Mutating a nanobody against a Brevibacillus DUF2007 protein

A tryptophan on a helix, the only one in the target sequence, was the landmark of this site on a DUF2007 domain-containing protein from Brevibacillus. The binder was a nanobody (VHH). All structures and binding outcomes here were computed, and none was checked by experiment.

Target sequence: MEKSLYFVVSWADAKQYSDALKKLGIEHIIETPEEIPSLVPGELAFVFPSLPVRIYAKVRTLFSHNGKRY

Starting nanobody: QVQLQESGGGLVQAGGSLRLSCTTSGFTSSIRDLSWFRQAPGEEREFVGAIYRTSGSRDYADSVKGRFTISRDNAKNTFYLQMNSLKTEDTAVYYCAALYIVYGDDFRNRFNVYWGQGTQVTVSS

In silico complex, binder last:
């Protein structure tokens, strides 16, 4: 999977986002500060490829943010 | 399925030590990273530390650096949190959580996070 954008969450909240994305059928990977050094320890990143506008809108609504460019 | 079970919590005096265990079952080779969190009443869960499989490196919250150490025993499928020089502010329920990867054709289920039920640590002055 290409890596285009990501959304940062606490590890404590990661399960709810992963469950929601699975229900929506949206592919993602999870990365840690090992992969993205700008993350604070205890954070995870949900990483996505370039998304079609309709899928990006769903992801943005779920996370309530625009995300960050990988 | 992955199951996580914490143990080793209890009552300890300030300045004392305690070792928590997180026993894993189901698929130990699929666990990529493991973390410890804690939650005091009325507060959000707070990151304590993590151990990463790929590098073997460890991260700790600033509030516990130098006092807490995470270790792993692969033969027992168990992770440990060694807590030294305990303070009353360390009182909380401690949870372990695992990030694991399932390799296969279904990319939508590739990553999962599992939590244990928690173990109470109470530090008295």
């Amino acid at each position: 999977m290409e890596k285009s954008l990501y959304f940062v969450v606490s590890w404590a909240d990661a399960k709810q986002y992963s469950d929601a994305l699975k229900k929506l059928g949206i592919e993602h990977i999870i990365e840690t500060p090992e992969e993205i050094p700008s993350l604070v320890p205890g954070e995870l990143a949900f990483v996505f490829p370039s998304l079609p506008v309709r899928i990006y809108a769903k992801v943005r609504t779920l996370f309530s943010h625009n995300g960050k460019r990988y | 399925q992955v199951q996580l079970q914490e143990s080793g919590g209890g009552l300890v005096q300030a300045g004392g030590s305690l070792r928590l265990s997180c026993t894993t079952s189901g698929f130990t080779s699929s666990i990529r990273d493991l973390s410890w969190f804690r939650q005091a009443p009325g507060e959000e869960r707070e990151f304590v530390g993590a151990i990463y499989r790929t590098s073997g490196s460890r991260d700790y919250a600033d509030s516990v650096k130098g006092r807490f150490t995470i270790s792993r025993d692969n033969a027992k499928n168990t992770f440990y949190l060694q807590m030294n020089s305990l303070k009353t502010e360390d009182t909380a329920v401690y949870y372990c959580a695992a990030l694991y990867i399932v390799y296969g054709d279904d990319f939508r289920n590739r990553f999962n996070v599992y939590w244990g039920q928690g173990t109470q640590v109470t530090v008295s002055s």

Numbering runs sequentially along each chain and follows no antibody scheme. In the starting model, target Trp11 was surrounded by the binder's Ser35 from CDR1, Ala97, Leu99 and Val113 from CDR3, and Phe37 and Trp115 from the framework. CDR3 also reached target Lys22, Glu27, Ile29 and Ile30, while CDR2 lay against the target loop carrying Glu34. Each trial was made on the best design so far, called the reference, and compared with it.

Trial 1 was Phe107Trp in CDR3, where the phenylalanine rested against target Glu27. Note on Phe107Trp: predicted binding went up, and the variant became the reference. The tryptophan kept the Glu27 contact and spread across target Lys22, Gly25 and Ile26, while binder Arg108 gained a backbone hydrogen bond to Lys22. The larger ring probably covered more of the surface where the target helix runs into a loop.

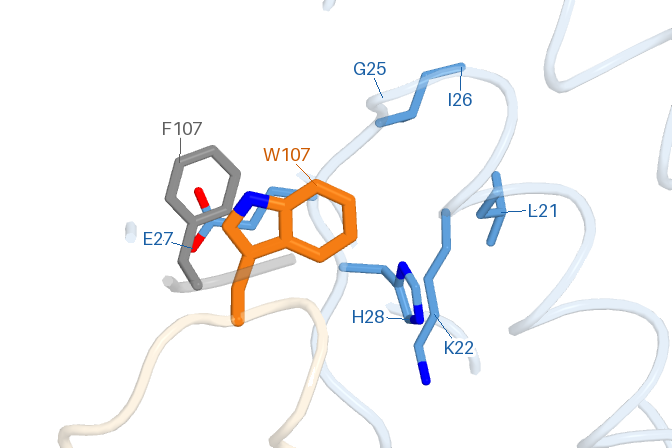
Phe107Trp, with the old side chain in gray, the new one in orange, and target residues including Lys22, Gly25, Ile26 and Glu27 in blue. Here and below, any dashes link polar atoms that lie close in one sampled model; the description keeps to bonds found in a majority of the models.

Trial 2 was Ser55Thr in CDR2. The serine was hydrogen-bonded to target Glu34 through both backbone and side chain. Modelled binding of the target after Ser55Thr remained comparable, and the reference was kept. Threonine preserved those bonds and leaned against Glu34 as well. The shared hydroxyl seemed to be the useful feature, with the extra methyl adding little.

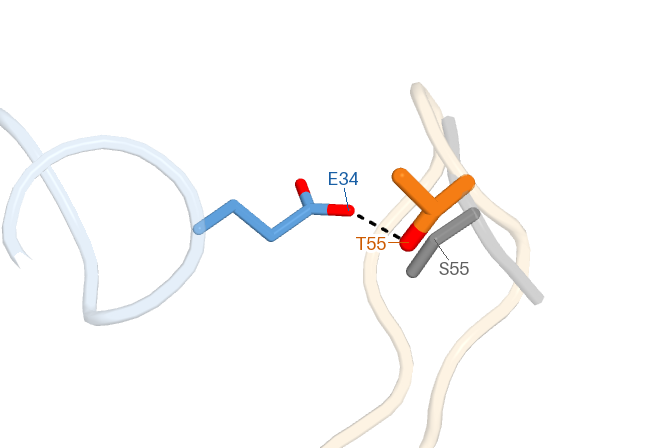
Ser55Thr beside target Glu34.

Trial 3, Trp107Arg, replaced the ring lying over target Lys22, Gly25, Ile26 and Glu27. When it was introduced into the reference, predicted binding was weakened, and the tryptophan stayed. Arginine only grazed Glu27. The binder also lost the Arg108 backbone bond to target Lys22, the Arg110 salt bridge to target Glu27 and the Ala97 contact with target Trp11. Despite the acid nearby, this patch apparently suited a broad aromatic face better than a flexible cation.

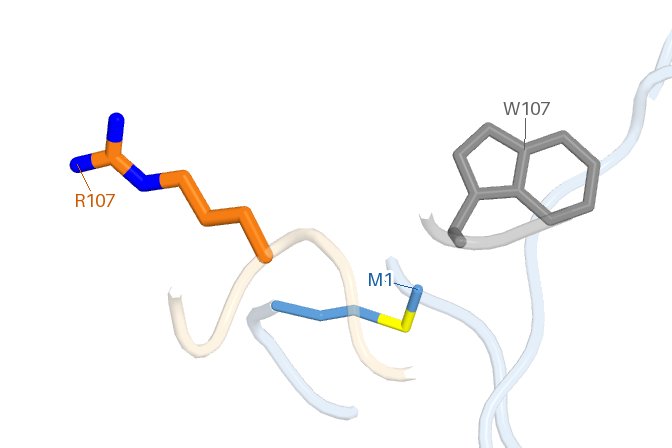
Trp107Arg, with the old binder laid onto the new pose and target Met1 drawn.

Trial 4 was Asp59Phe, at a CDR2 position that sat against target Pro41. The change seemed to do nothing to computed binding and was not carried forward. Phenylalanine met the same proline and found no further partner. Aromatic rings often stack well on proline, but here the ring appeared to offer no more than the aspartate had.

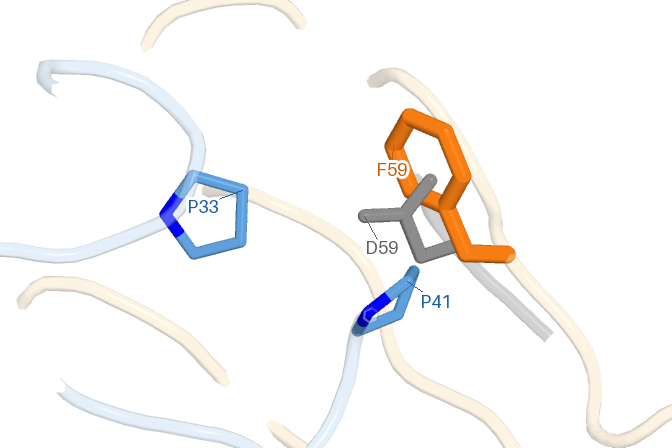
Asp59Phe with target Pro33 and Pro41.

Trial 5 was Thr54Gly in CDR2, where the threonine only brushed target Glu34. For this variant the predicted strength of binding persisted, and the reference stood. Glycine was just as marginally in contact with Glu34, which suggested that the threonine side chain contributed little.

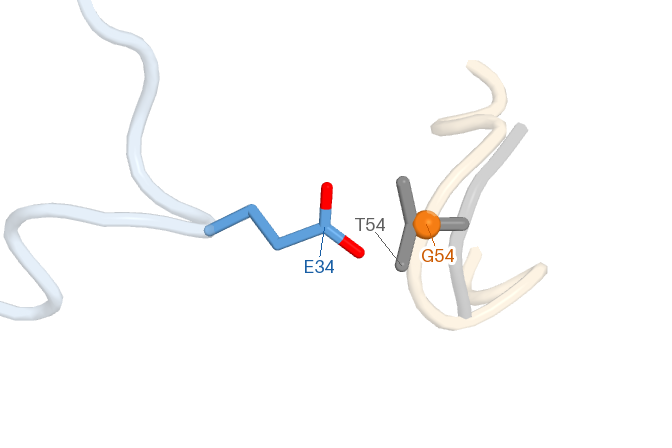
Thr54Gly near target Glu34.

Trial 6 was Val113Ile in CDR3. In the reference, the valine just reached Ala14 and Lys15 on the target helix. Note on Val113Ile: computed binding went up, and the mutation joined Trp107 in the reference. Isoleucine settled against both residues. Its additional carbon probably closed a small gap while keeping the branched, nonpolar character of valine.

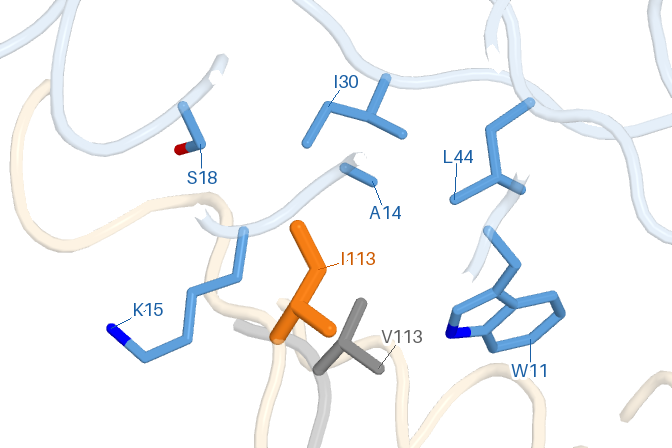
Val113Ile among target Trp11, Ala14, Lys15, Ser18, Ile30 and Leu44.

Trial 7 was Asn109Ser, at a CDR3 residue with no lasting contact with the target. Predicted binding after the mutation remained comparable, so the asparagine was retained. Serine did not engage the target either, and exchanging small polar residues away from the interface presumably altered little.

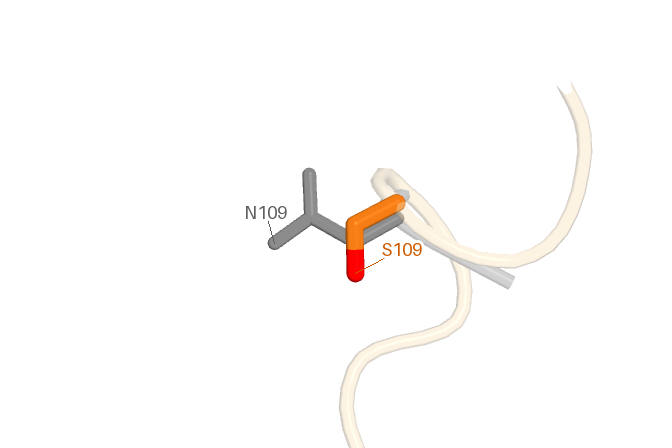
Asn109Ser, with no target residue close enough to be drawn.

Trial 8 was Tyr52Val in CDR2. The tyrosine lay along target Thr32, Pro33 and Glu34. With valine introduced into the reference, modelled binding was weakened, and the mutation was dropped. Valine scarcely reached Glu34, and the binder shifted on the target. Binder Ser55 lost its hydrogen bonds to Glu34, and binder Arg32 lost its bond to the backbone of target Ile30. In the new pose Arg32 formed a salt bridge with Glu34, binder Leu99 met target Leu44, and binder Tyr103 bonded to the Ile30 backbone, but these did not make up the loss. The tyrosine ring probably helped hold CDR2 in register with the target loop.

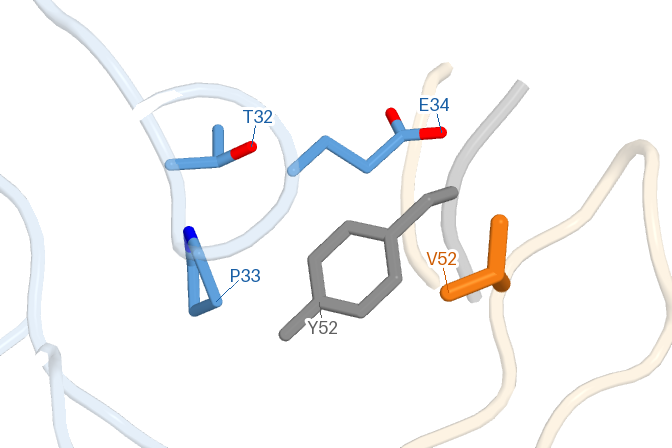
Tyr52Val with target Thr32, Pro33 and Glu34.

Trial 9 was Arg110Tyr in CDR3, where the arginine formed a salt bridge with target Glu27. The change seemed to hurt predicted binding and was not kept. Tyrosine made no stable contact with the target. The likely cost was the charge pair, which a neutral ring could not reproduce.

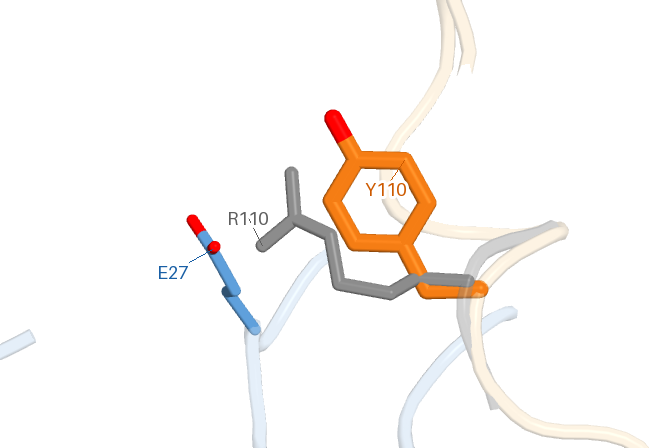
Arg110Tyr with target Glu27.

Trial 10, Ser55Asp, returned to the serine hydrogen-bonded to target Glu34. For this variant the computed strength of binding shrank, and serine stayed. Aspartate gave up those bonds and placed a negative charge close to the glutamate. Since threonine had been tolerated, the position appeared to suit a neutral hydrogen-bond donor and to penalize a like charge.

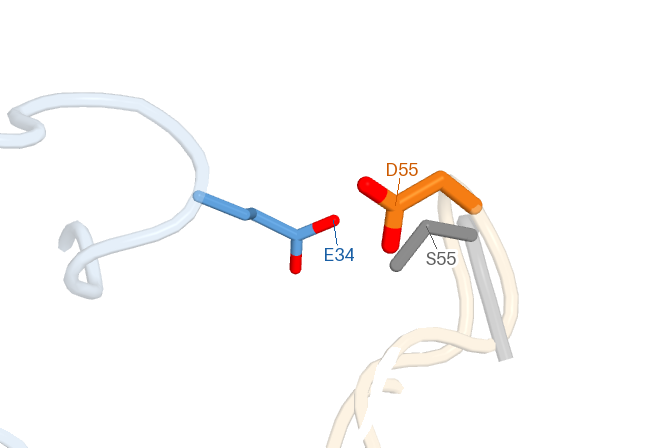
Ser55Asp beside target Glu34.

Trial 11 was Phe111Leu in CDR3. The phenylalanine covered Ile29 and Ile30 on a target strand and made a backbone hydrogen bond to target Lys22. Note on Phe111Leu: predicted binding went down sharply, and the reference was unchanged. Leucine retained only the Ile30 contact. Binder Trp107 and Arg108 lost, respectively, their packing and backbone bond with Lys22, and binder Ile113 came away from target Lys15. Hydrophobicity alone was apparently insufficient, and the size and flat shape of the ring may have braced this whole stretch of CDR3.

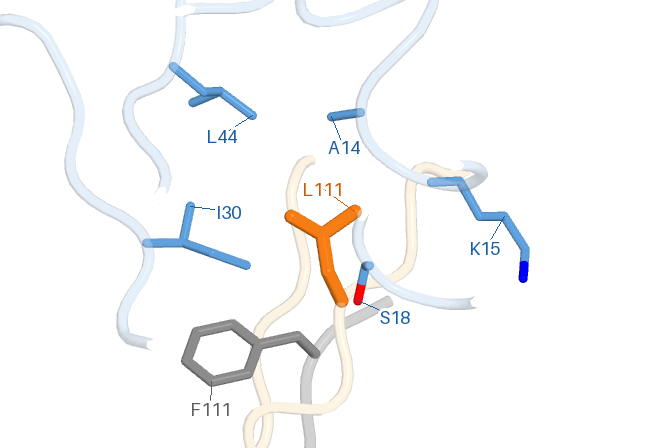
Phe111Leu, with the old binder laid onto the new pose and target Ala14, Lys15, Ser18, Ile30 and Leu44 drawn.

Trial 12 was Tyr52Ile, again replacing the ring along target Thr32, Pro33 and Glu34. Modelled binding of the target after Tyr52Ile deteriorated, and tyrosine was retained. Isoleucine had no consistent target contact, and the binder moved. As with valine, binder Arg32 traded its bond to the target Ile30 backbone for a salt bridge with Glu34, and binder Ser55 lost its backbone bond to Glu34. Binder Leu99 and Asn109 picked up target Leu44 and Ile29, respectively, and binder Asp33 no longer sat near the like charge of Glu34, but this did not compensate. Both branched aliphatic residues seemed to lack the reach of the tyrosine.

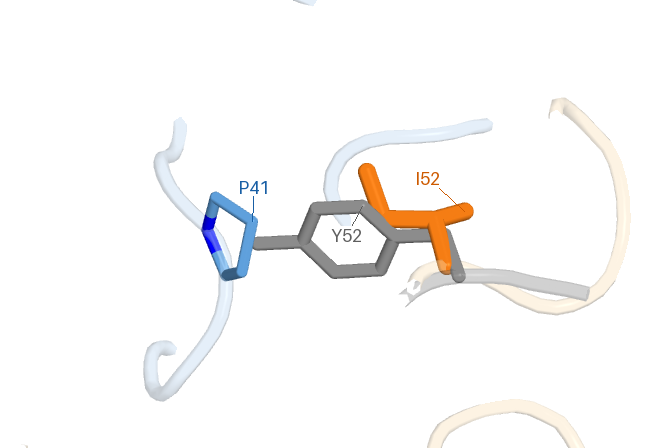
Tyr52Ile, with the old binder laid onto the new pose and target Pro41 drawn.

Trial 13 was Leu99Val in CDR3, where the leucine touched target Trp11 and Ile30. When it was introduced into the reference, predicted binding was left essentially unchanged, and it was not adopted. Valine kept Trp11 but lost Ile30, which binder Ile113 now contacted, and the salt bridge from binder Arg32 to target Glu35 disappeared. The neighbouring isoleucine may have made up for the shorter side chain.

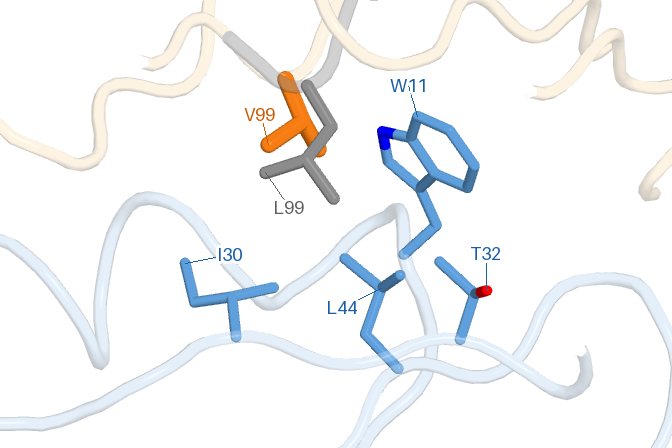
Leu99Val with target Trp11, Ile30, Thr32 and Leu44.

Trial 14 was Arg108Asp in CDR3. The arginine lay against target Lys22 and made a backbone hydrogen bond to it. The change seemed to hurt computed binding and was discarded. Although opposite in charge to the lysine, aspartate held no contact with the target. Binder Arg32 and Leu99 lost their interactions with target Ile30, and binder Tyr52 left target Thr32, while Leu99 gained target Leu44 and binder Phe111 gained target Ala14 and Ser18. The long arginine side chain may have helped set the loop's shape, which would matter more than a charge pair that never formed.

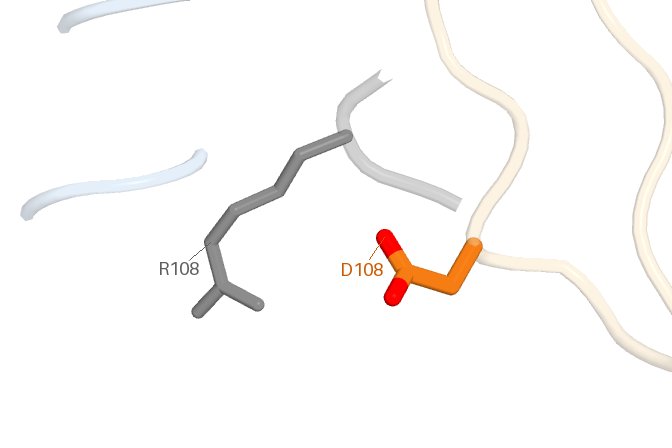
Arg108Asp, with the old binder laid onto the new pose and no target residue near enough to be drawn.

Trial 15 repeated Thr54Gly, now on the reference carrying Ile113, where the threonine still only skimmed target Glu34. The expected strength of binding persisted, and threonine again stayed. Glycine remained at the fringe of Glu34, and binder Ser57 gained a hydrogen bond to that glutamate without evident benefit. The side chain at position 54 again looked dispensable.

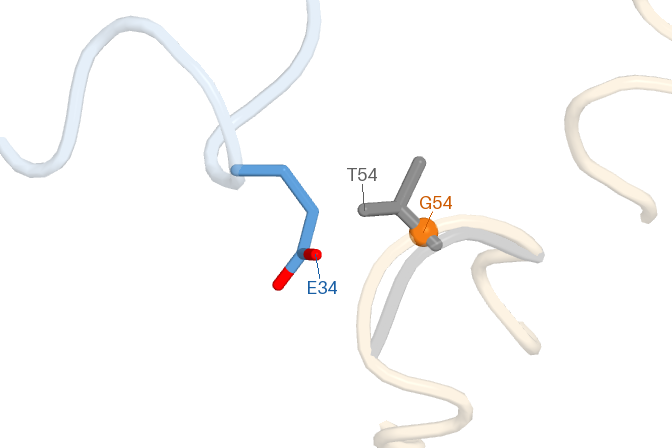
Thr54Gly with target Glu34.

Trial 16 was Ile113Glu, at the residue seated against target Ala14 and Lys15. Note on Ile113Glu: predicted binding went down steeply, and isoleucine was kept. Glutamate exchanged that packing for hydrogen bonds to target Trp11 and the Lys15 backbone, and binder Arg32 lost its salt bridge to target Glu35. Stripping water from a carboxylate in a place suited to nonpolar side chains probably cost much more than the new bonds returned.

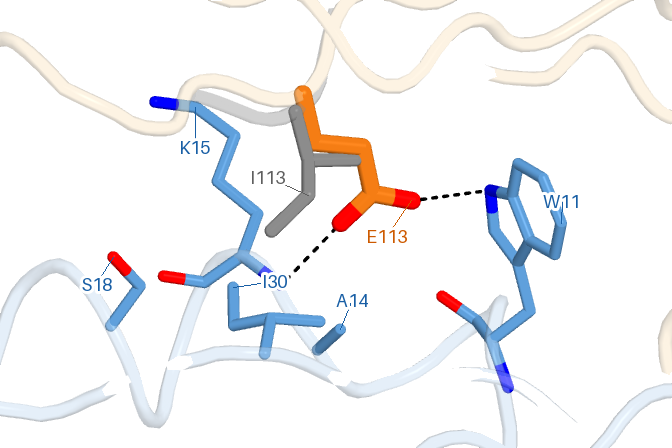
Ile113Glu among target Trp11, Ala14, Lys15, Ser18 and Ile30.

Trial 17 was Ser57Arg in CDR2, where the serine made only glancing contact with target Glu34. Computed binding of the target after Ser57Arg improved, and the variant became the reference. Arginine lay against target Pro33 and hydrogen-bonded to its backbone. The gain likely came from a side chain long enough to reach the loop and donate a bond. Positive charge may also suit this acidic stretch, though no salt bridge from Arg57 appeared.

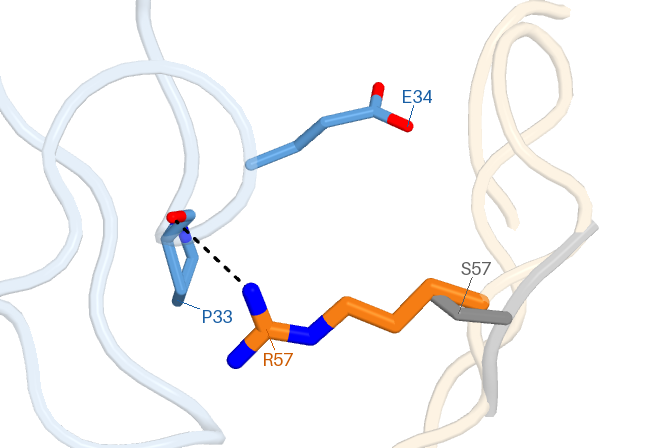
Ser57Arg with target Pro33 and Glu34.

Trial 18 was Ser35Phe in CDR1. The serine sat directly against target Trp11. When phenylalanine was introduced into the reference, predicted binding was greatly weakened, and the mutation was rejected. The new ring still touched Trp11, as binder Ile113 now did, but binder Asp33 lost contact with Trp11 and binder Phe37 with target Ala12. These modest changes did not fully explain so large a drop. The bulky ring possibly crowded the space that the tryptophan occupied.

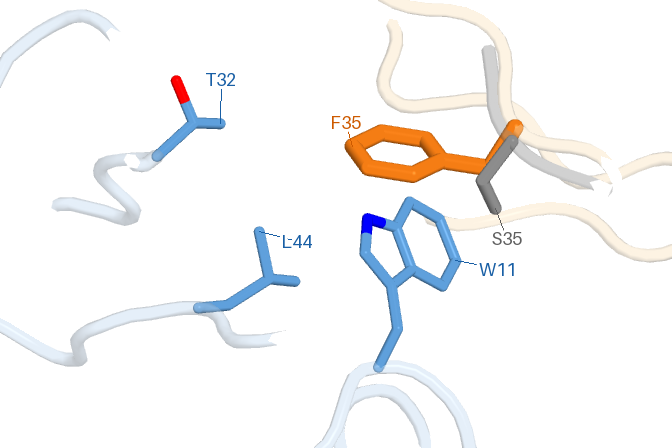
Ser35Phe with target Trp11, Thr32 and Leu44.

Trial 19 was Asp33Asn in CDR1, where the aspartate touched target Trp11 and lay near the like charge of target Glu34. The change seemed to make no real difference to modelled binding, and the reference was retained. Asparagine removed the charge conflict, contacted target Trp11 and Thr32, and hydrogen-bonded to Trp11. Binder Ser35 also gained a hydrogen bond to the tryptophan and binder Ile113 a contact with it, while binder Phe37 lost target Ala12. The contacts did not explain why this apparently favorable exchange brought no gain.

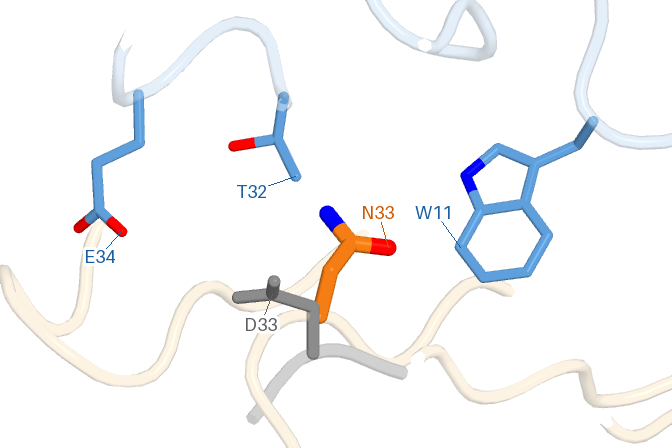
Asp33Asn with target Trp11, Thr32 and Glu34.

The best design overall was the reference from trial 17, carrying Phe107Trp, Val113Ile and Ser57Arg. It was predicted to bind far better than the starting nanobody, and its interface was modelled with confidence.

Final sequence: QVQLQESGGGLVQAGGSLRLSCTTSGFTSSIRDLSWFRQAPGEEREFVGAIYRTSGRRDYADSVKGRFTISRDNAKNTFYLQMNSLKTEDTAVYYCAALYIVYGDDWRNRFNIYWGQGTQVTVSS

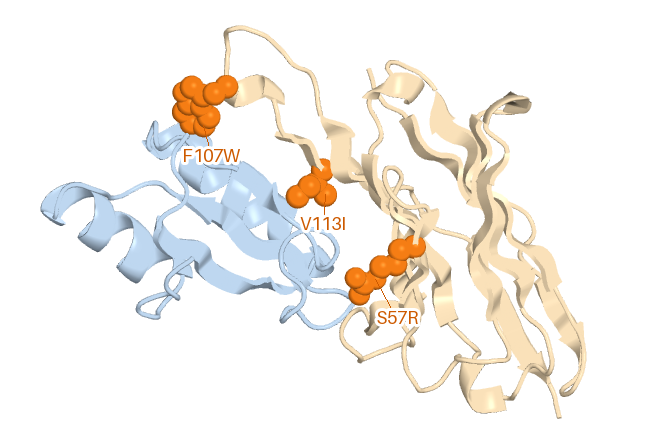
The whole final complex, with the target in pale blue, the binder in pale orange, and the side chains from Ser57Arg, Phe107Trp and Val113Ile as orange spheres.

Taken together, the predictions favored a binder that enclosed target Trp11 while leaving it room. Binder Phe37, Ala97, Leu99 and Trp115 lined that space, together with a small residue at position 35, where phenylalanine was very costly. Valine could stand in at 99, and the other lining positions were not varied. In CDR3 the models favored a broad aromatic at 107 over the target surface from Lys22 to Glu27, phenylalanine at 111 on target Ile29 and Ile30, and isoleucine at 113 against target Ala14 and Lys15. They also favored keeping binder Arg108 by target Lys22 and binder Arg110 paired with target Glu27.

Along the target loop from Thr32 to Glu34, the predictions favored a binder with tyrosine at 52, a small hydroxyl residue at 55 and arginine at 57. Binder positions 33, 54, 59 and 109 were indifferent to the substitutions tried. The changes to avoid, by these predictions, were loss of the rings at 52, 107 and especially 111, loss of the positive charge at 110, bulk at 35, and acidic side chains at 55, 108 and above all 113.